# Mutating a minibinder against a Vibrio leucine-rich repeat protein

The target, a leucine-rich repeat protein from Vibrio or possibly one domain of it: MTTHTLEVNDVKFDKETGTILSYEADYRDIEIPSHFDNVEVRIIGRNAFCHNWITNIILPNTLQRLEYGALSMNFITHIVVPESVEFIGEYALYMEDAEIKVDILNENADVDYCAIHSPEYLDELEEDEF

The starting design, a 63-residue minibinder: RRLSPEEFEREEREAARVLIRLYDRLDRASEGEKFRVLRQIMRVARRFPELGEYMARGWKRRR

The two are predicted to dock like this:
């Protein structure tokens, strides 16, 4: 089983902003290239890869942002977030009742408190301390 | 892993019926409800991953 490097027709891609708007293919083990048609991939948009049975994904070194829910509701168990990423939005890495190992290479990235866990889960942990 | 063959088939049929209803709800859900419905779908899909993937691909193609 080999990792599939996405081609531009595997996504809806906004060339003006370098944003992947949605995933249109069915591959489970994927690599996002640094460019589609000579345009850098900079943003994975809101819910772009949500609920797509992805088991492994390799992110490009050009990537700057993971927006709300960008990789949510998949089956990713380990992901490396490249140093280029400056922002990880709410639910961007949320997998529902599954643990995910997230290696965030940029120590200064703005990572949403709920990027990996739901607010309800986190609130319950605080309540148990009383 | 696997129950007896008969137990697995029965539970898988039940899961399939549940997933059919959940994807129907997902199609009609308001924006605020979609995340909750997806959570329920994922819980079933983790127990029956082959069924879950089959149903998800069918749903995606219908959209």

All structures were predicted, and every binding outcome was computed from their interfaces rather than measured.

The site consisted mostly of target loops. Binder helix 2 lay across the target's His51, Trp53, Met73, Phe75, Tyr91 and Tyr94, with arginines reaching its acidic Glu96 and Asp97. Helix 3 also covered target His51 and Trp53 and extended toward target residues 23 to 28, while helix 1 supplied a hydrogen bond to His51. Each variant was built on, and compared with, the best design so far, called the template.

## Alanine 45 to phenylalanine, glutamate 53 to aspartate

Binder Ala45 and Glu53 both rested against target Trp53, and the glutamate formed a salt bridge with target Arg28. Predicted affinity decreased sharply when both were mutated, and no reliable complex emerged. The phenyl ring may have crowded the tryptophan, although the shorter acid could have contributed.

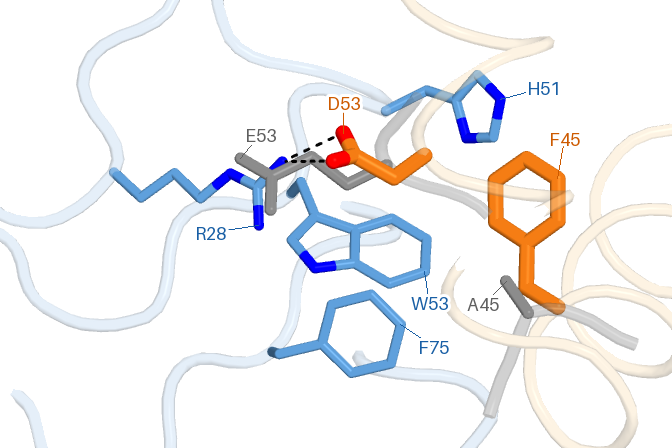
Alanine 45 to phenylalanine and glutamate 53 to aspartate, with old side chains gray, new ones orange, and target Arg28, His51, Trp53 and Phe75 blue. Only one of the repeated predictions is pictured each time, with dashes for its possible hydrogen bonds; the text goes by what most predictions agree on, which may be fewer bonds.

## Glutamate 53 to alanine, lysine 60 to arginine

Binder Glu53 paired with target Arg28, while Lys60 hydrogen-bonded to the target's Asn52 and the backbone of its Tyr23 and Ala25. The variant underperformed in silico. Ala53 touched only target Trp53, and Arg60 exchanged the backbone bonds for a salt bridge to target Asp26. Arginine's broad tip may have fitted less well than lysine's compact amine, but neither mutation was isolated.

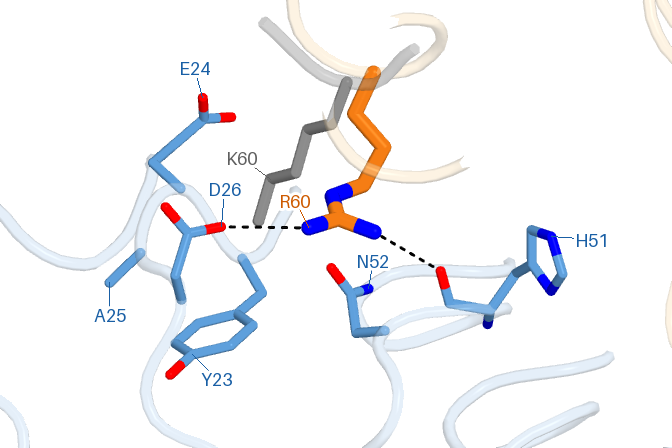
Lysine 60 to arginine near target Tyr23, Ala25, Asp26 and Asn52.

## Methionine 42 to asparagine

The binder's Met42 sat among target Met73, Phe75 and Glu96. With asparagine there, predicted affinity was essentially unchanged, and the template stayed. Asn42 hydrogen-bonded to target His51, Glu96 and the Met73 backbone, perhaps offsetting reduced packing and the loss of nearby salt bridges.

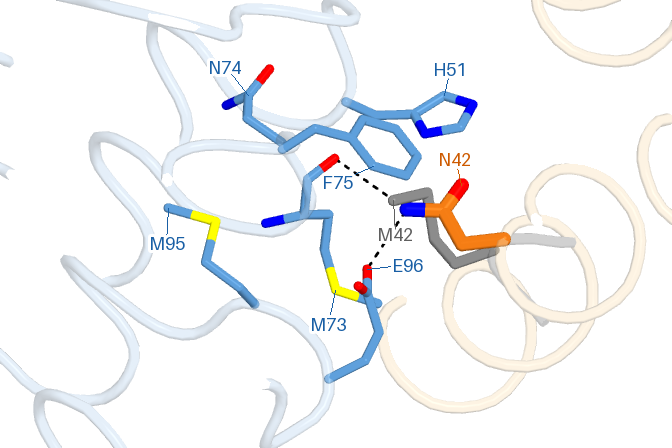
Methionine 42 to asparagine among target His51, Met73, Phe75 and Glu96.

## Methionine 42 to asparagine, alanine 45 to tryptophan

Binder Met42 touched target Met73 and Phe75, and Ala45 faced target Trp53. The predicted effect of mutating both was strongly negative, leaving the binder without a dependable placement. Because asparagine alone had been neutral on this template, the new tryptophan was the likely cause, suggesting little room at position 45.

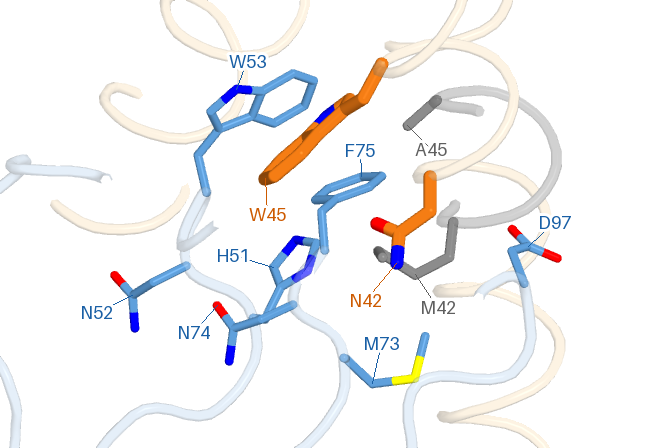
Methionine 42 to asparagine and alanine 45 to tryptophan beside target Trp53, Met73 and Phe75.

## Proline 49 to arginine

Pro49, in binder helix 3, only grazed target Trp53. The modelled interaction got stronger with arginine, and this variant became the template. Arg49 lay against target Phe75, and its backbone hydrogen-bonded to Trp53. Proline lacks an amide hydrogen and constrains the chain, so the gain plausibly came from both a changed backbone and a longer side chain.

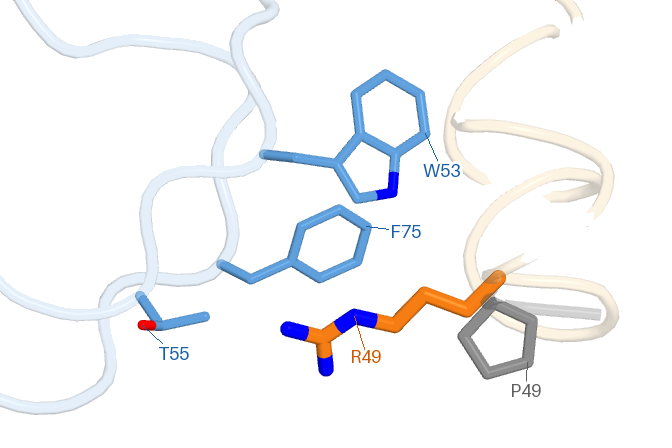
Proline 49 to arginine beside target Trp53, Thr55 and Phe75.

## Phenylalanine 35 to methionine, arginine 43 to glutamine

Binder Phe35 nestled against target Met73, Tyr91 and Tyr94, and Arg43 formed salt bridges with target Glu96, Asp97 and Glu126. Predicted affinity decreased. Met35 reached target Tyr68 but lost Tyr94, while Gln43 made only a hydrogen bond to target Glu96. Losing the ring, the charge or both could explain the decline.

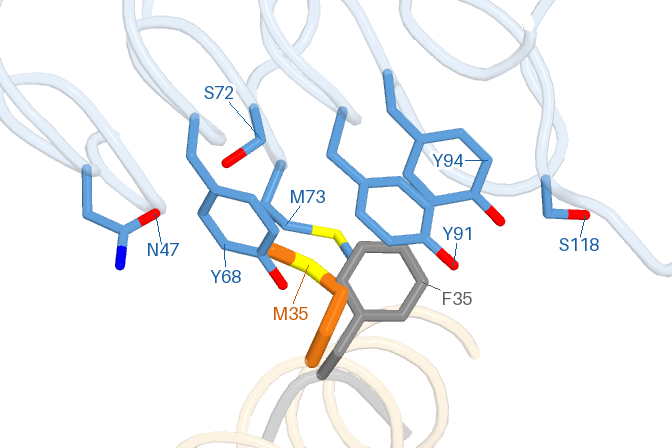
Phenylalanine 35 to methionine among target Tyr68, Met73, Tyr91 and Tyr94.

## Methionine 42 to glutamate, lysine 60 to arginine

In the template, Met42 contacted target Met73, Phe75 and Glu96, and Lys60 bonded to target Asn52. This pair of mutations underperformed badly in silico and gave no trustworthy binding geometry. Burying an acid beside target Glu96 was probably costly, and Arg60 may have added to the penalty.

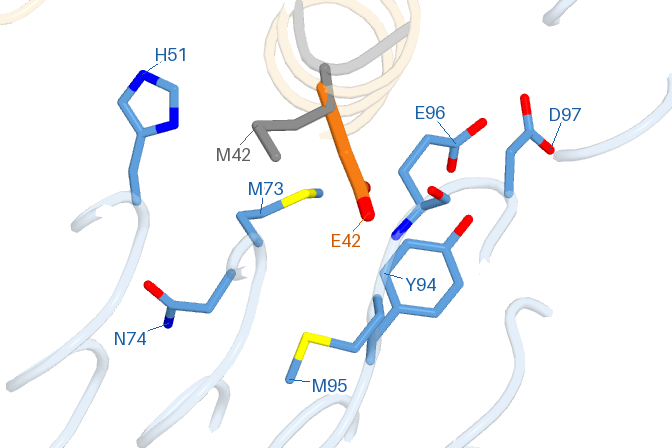
Methionine 42 to glutamate, laid onto the earlier design's pose, near target Met73, Glu96 and Asp97.

## Methionine 42 to asparagine, with Arg49 present

The binder's Met42, still against target Met73, Phe75 and Glu96, was again mutated alone. This time the predicted effect was negative. Asn42 bonded to target His51 and touched Met73, but lacked its earlier hydrogen bonds to Glu96 and the Met73 backbone, perhaps leaving the lost packing uncompensated. A mutation tolerated on one template can carry a cost on another.

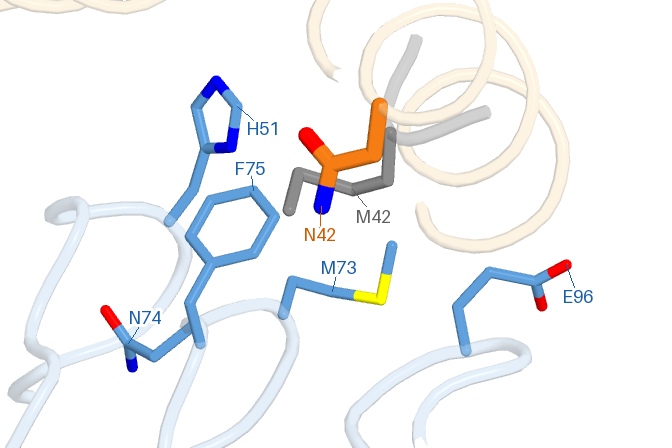
Methionine 42 to asparagine near target His51, Met73 and Glu96.

## Glycine 52 to lysine

Gly52 of binder helix 3 made only marginal contact with target Trp53. The modelled interaction got much weaker with lysine, and the complex could not be predicted reliably. A long side chain here probably obstructed the helix's close approach to the tryptophan.

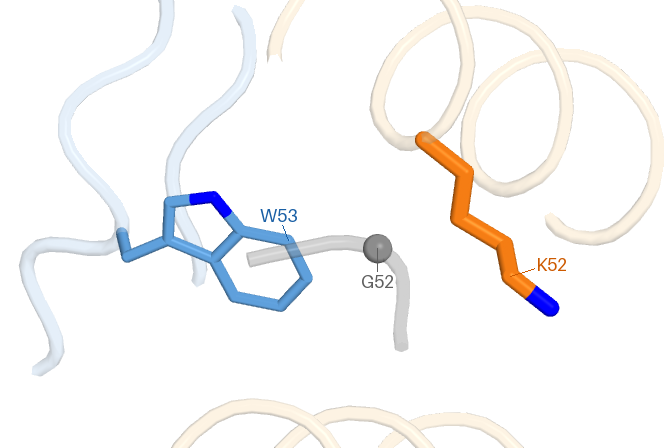
Glycine 52 to lysine beside target Trp53.

## Glutamate 31 to aspartate

Glu31 of binder helix 2 brushed the target's Arg46. Shortening it had a neutral predicted effect, and the mutation was not kept. Asp31 made no persistent target contact, consistent with a peripheral position that contributed little.

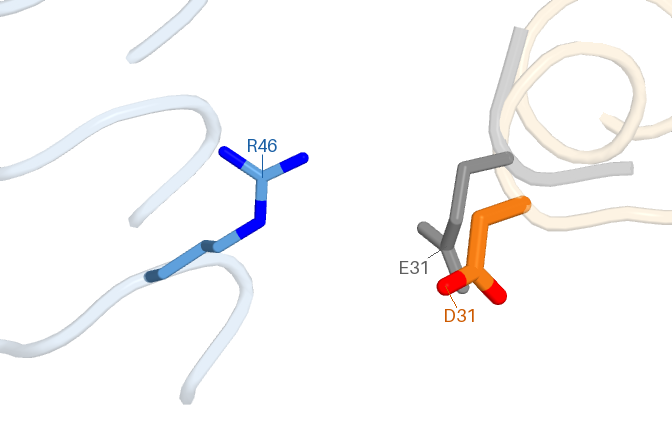
Glutamate 31 to aspartate near target Arg46.

## Phenylalanine 8 to tyrosine, glutamate 53 to alanine

Phe8, in binder helix 1, had no lasting target contact, whereas Glu53 engaged target Arg28 and Trp53. Predicted affinity increased, and both mutations were carried forward. Tyr8 stayed off the interface and Ala53 remained against target Trp53. Binder Glu50 took over the salt bridge to Arg28, Arg49 settled against the tryptophan, and binder Tyr23 gained packing with target His51. The smaller alanine may have allowed a closer fit, though a contribution from Tyr8 could not be excluded.

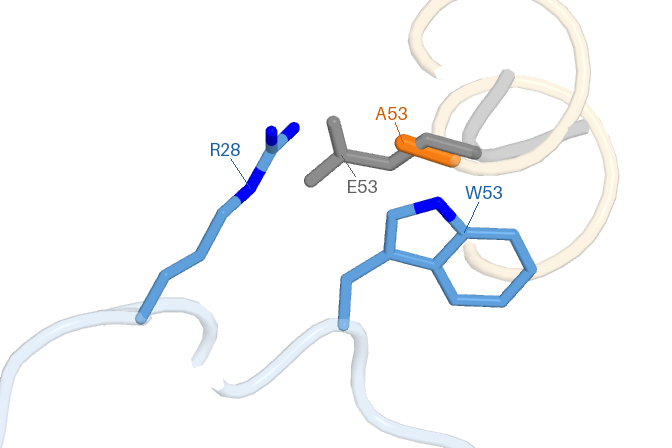
Glutamate 53 to alanine beside target Arg28 and Trp53.

## Arginine 49 to proline, tyrosine 54 to glutamate

Binder Arg49 engaged target Trp53 and Phe75, while Tyr54 had no regular partner on the target. The variant underperformed by a wide margin in silico. Pro49 scarcely reached the tryptophan, and binder Glu50 lost its salt bridge to target Arg28. Undoing the earlier gain probably mattered, and Glu54 may also have disturbed the binder's fold.

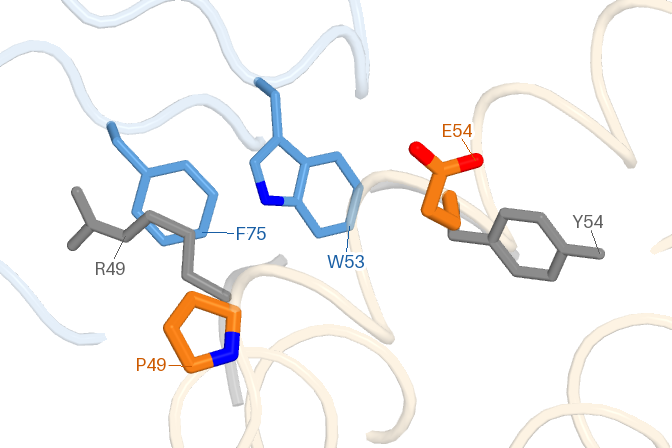
Arginine 49 to proline and tyrosine 54 to glutamate, with target Trp53 and Phe75.

## Valine 18 to threonine, arginine 49 to proline

Val18 of binder helix 1 touched target Phe130, and Arg49 lay on target Trp53 and Phe75. Predicted affinity decreased steeply. Thr18 lost the valine's contact, Pro49 lacked the backbone hydrogen bond, and binder Glu50 again parted from target Arg28. The repeated pattern implicated proline, although both reversions came with another mutation.

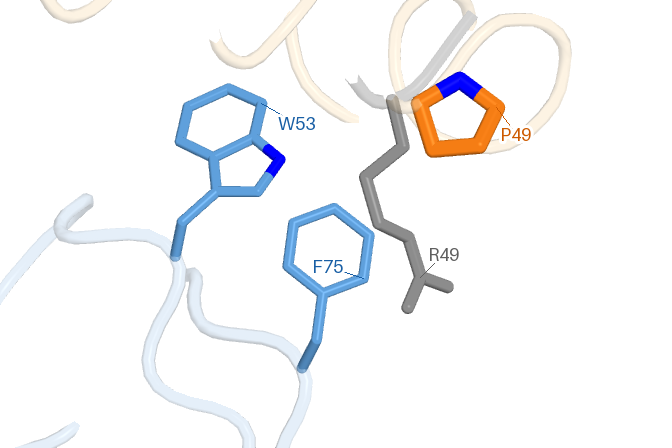
Arginine 49 to proline beside target Trp53 and Phe75.

## Arginine 39 to phenylalanine, arginine 43 to tyrosine

Both binder arginines formed salt bridges with target Glu96. Arg39 also engaged target Tyr94 and Asp123, and Arg43 paired with target Asp97. With aromatic replacements, the modelled interaction got far weaker and no credible arrangement was found. This acidic patch apparently favored positive charge, which neither ring supplied.

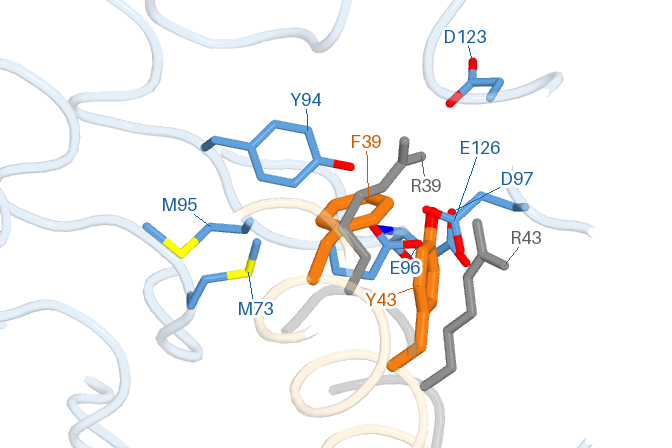
Arginine 39 to phenylalanine and arginine 43 to tyrosine, laid onto the earlier design's pose, near target Tyr94, Glu96 and Asp97.

## Tyrosine 23 to isoleucine

The binder's Tyr23 reached from helix 1 to lean on and hydrogen-bond with target His51. This single mutation had a large negative predicted effect, and the binder's position became uncertain. Isoleucine is shorter and has no hydroxyl, so it probably could not replace tyrosine's hold on the histidine.

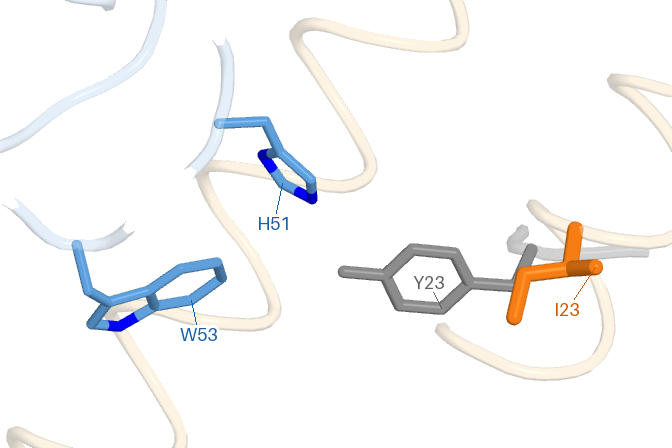
Tyrosine 23 to isoleucine, laid onto the earlier design's pose, near target His51 and Trp53.

## Leucine 38 to methionine, arginine 49 to phenylalanine

Binder Leu38 contacted target His51 and Met73, and Arg49 contacted target Trp53 and Phe75. Together the mutations greatly decreased predicted affinity, leaving no reliable structure to inspect. A rigid ring may have fitted position 49 less well than flexible arginine, but this variant could not separate the two changes.

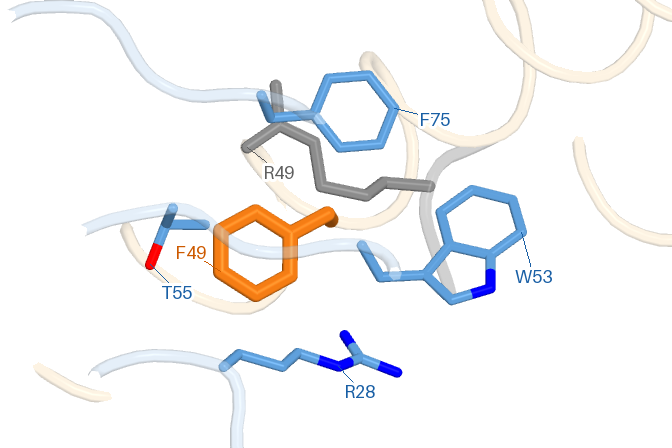
Arginine 49 to phenylalanine near target Arg28, Trp53, Thr55 and Phe75.

## Phenylalanine 35 to tryptophan, lysine 60 to asparagine

Binder Phe35 sat against target Met73, Tyr91, Tyr94 and Leu122, while Lys60 bonded to target Asn52. In silico, the variant underperformed severely. Yet Trp35 spread onto target Cys50, Tyr68 and Ser72, and Asn60 bonded to target Asn52 and the His51 backbone. Some packing disappeared, including that of Arg49 on target Trp53, but the contacts did not explain so large a decline.

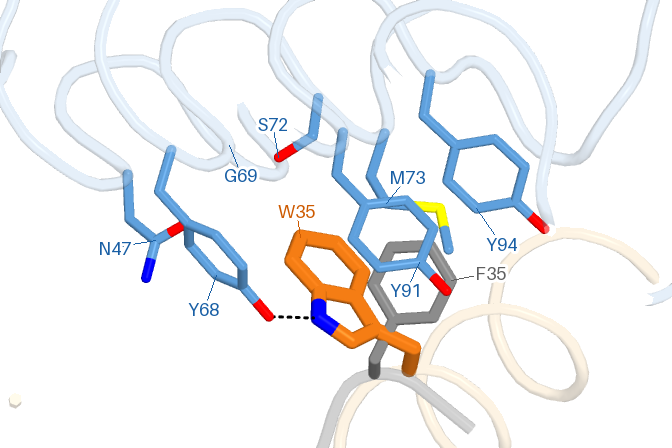
Phenylalanine 35 to tryptophan among target Tyr68, Ser72, Met73, Tyr91 and Tyr94.

## Valine 37 to isoleucine, methionine 55 to phenylalanine

Neither Val37 in binder helix 2 nor Met55 in helix 3 touched the target consistently. The variant outperformed the template in silico and replaced it. The new side chains also stayed off the interface, but binder Trp59 regained contact with target His51, and Lys60 with target Glu24 and the Tyr23 backbone. One or both mutations may have improved the binder's internal packing and so positioned helix 3 better.

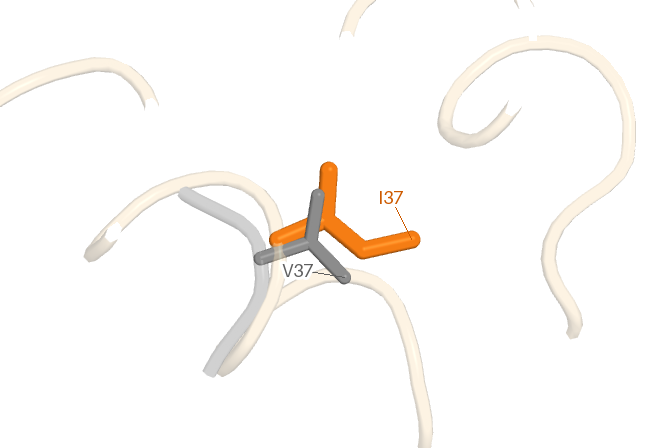
Valine 37 to isoleucine, with no target residue close enough to be drawn.

## Leucine 38 to methionine

Binder Leu38 lay against target His51 and Met73. Predicted affinity held about level with methionine, so the template was retained. Met38 preserved both contacts and added target Cys50, suggesting that either hydrophobic chain fitted. Although the template differed, this made Phe49 the likelier cause of the earlier paired loss.

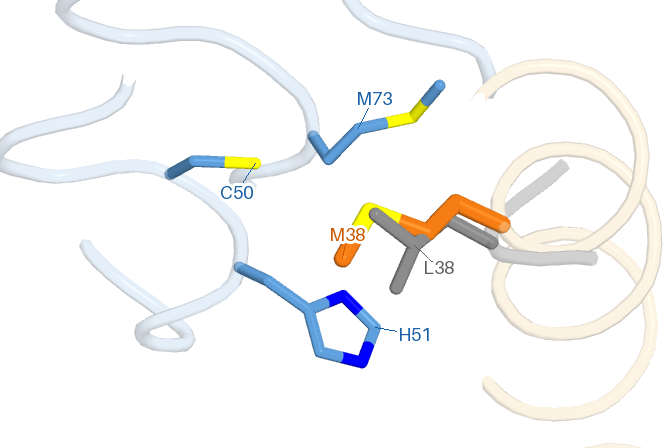
Leucine 38 to methionine beside target Cys50, His51 and Met73.

## The final design

The best design overall: RRLSPEEYEREEREAARVLIRLYDRLDRASEGEKFRILRQIMRVARRFRELGAYFARGWKRRR

Its predicted affinity had increased greatly over the start, and its interface was modelled with confidence. It carried phenylalanine 8 to tyrosine, valine 37 to isoleucine, proline 49 to arginine, glutamate 53 to alanine and methionine 55 to phenylalanine.

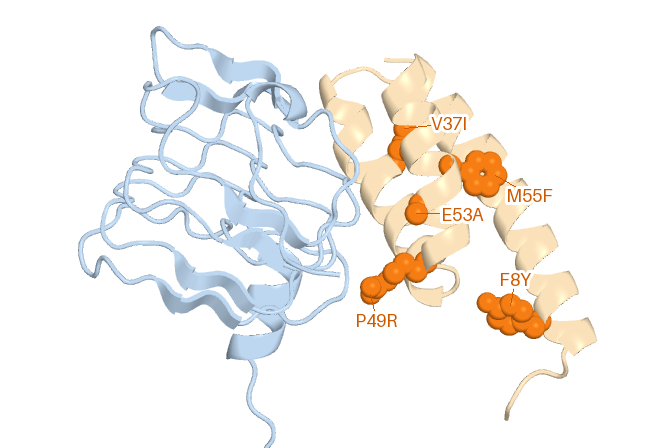
The whole final complex, with the target pale blue, the binder pale orange and side chains that differ from the start as orange spheres.

## What the predictions favored

Around target Trp53, the predictions favored small binder residues: Ala45, Gly52 and, in the final combination, Ala53. Beside them, Arg49 reached target Phe75 and bonded to the tryptophan through its backbone, while Glu50 paired with target Arg28.

Across the target's His51, Met73 and neighboring aromatics, they favored a hydrogen-bonding tyrosine at binder position 23, phenylalanine at 35, leucine or methionine at 38, and methionine at 42. Binder Arg39 and Arg43 complemented target Glu96, and Lys60 suited target Asn52 and the nearby backbone. Larger hydrophobic residues at binder positions 37 and 55 helped as a pair without steady target contact.

The predictions argued against bulk at binder positions 45 and 52, polar or acidic residues at 42, and loss of the tyrosine at 23. Less certainly, because the evidence came from paired mutations, they also disfavored replacing Phe35 or Lys60, removing the charges at 39 and 43, and placing phenylalanine at 49. Proline at 49 was consistently less favorable than arginine.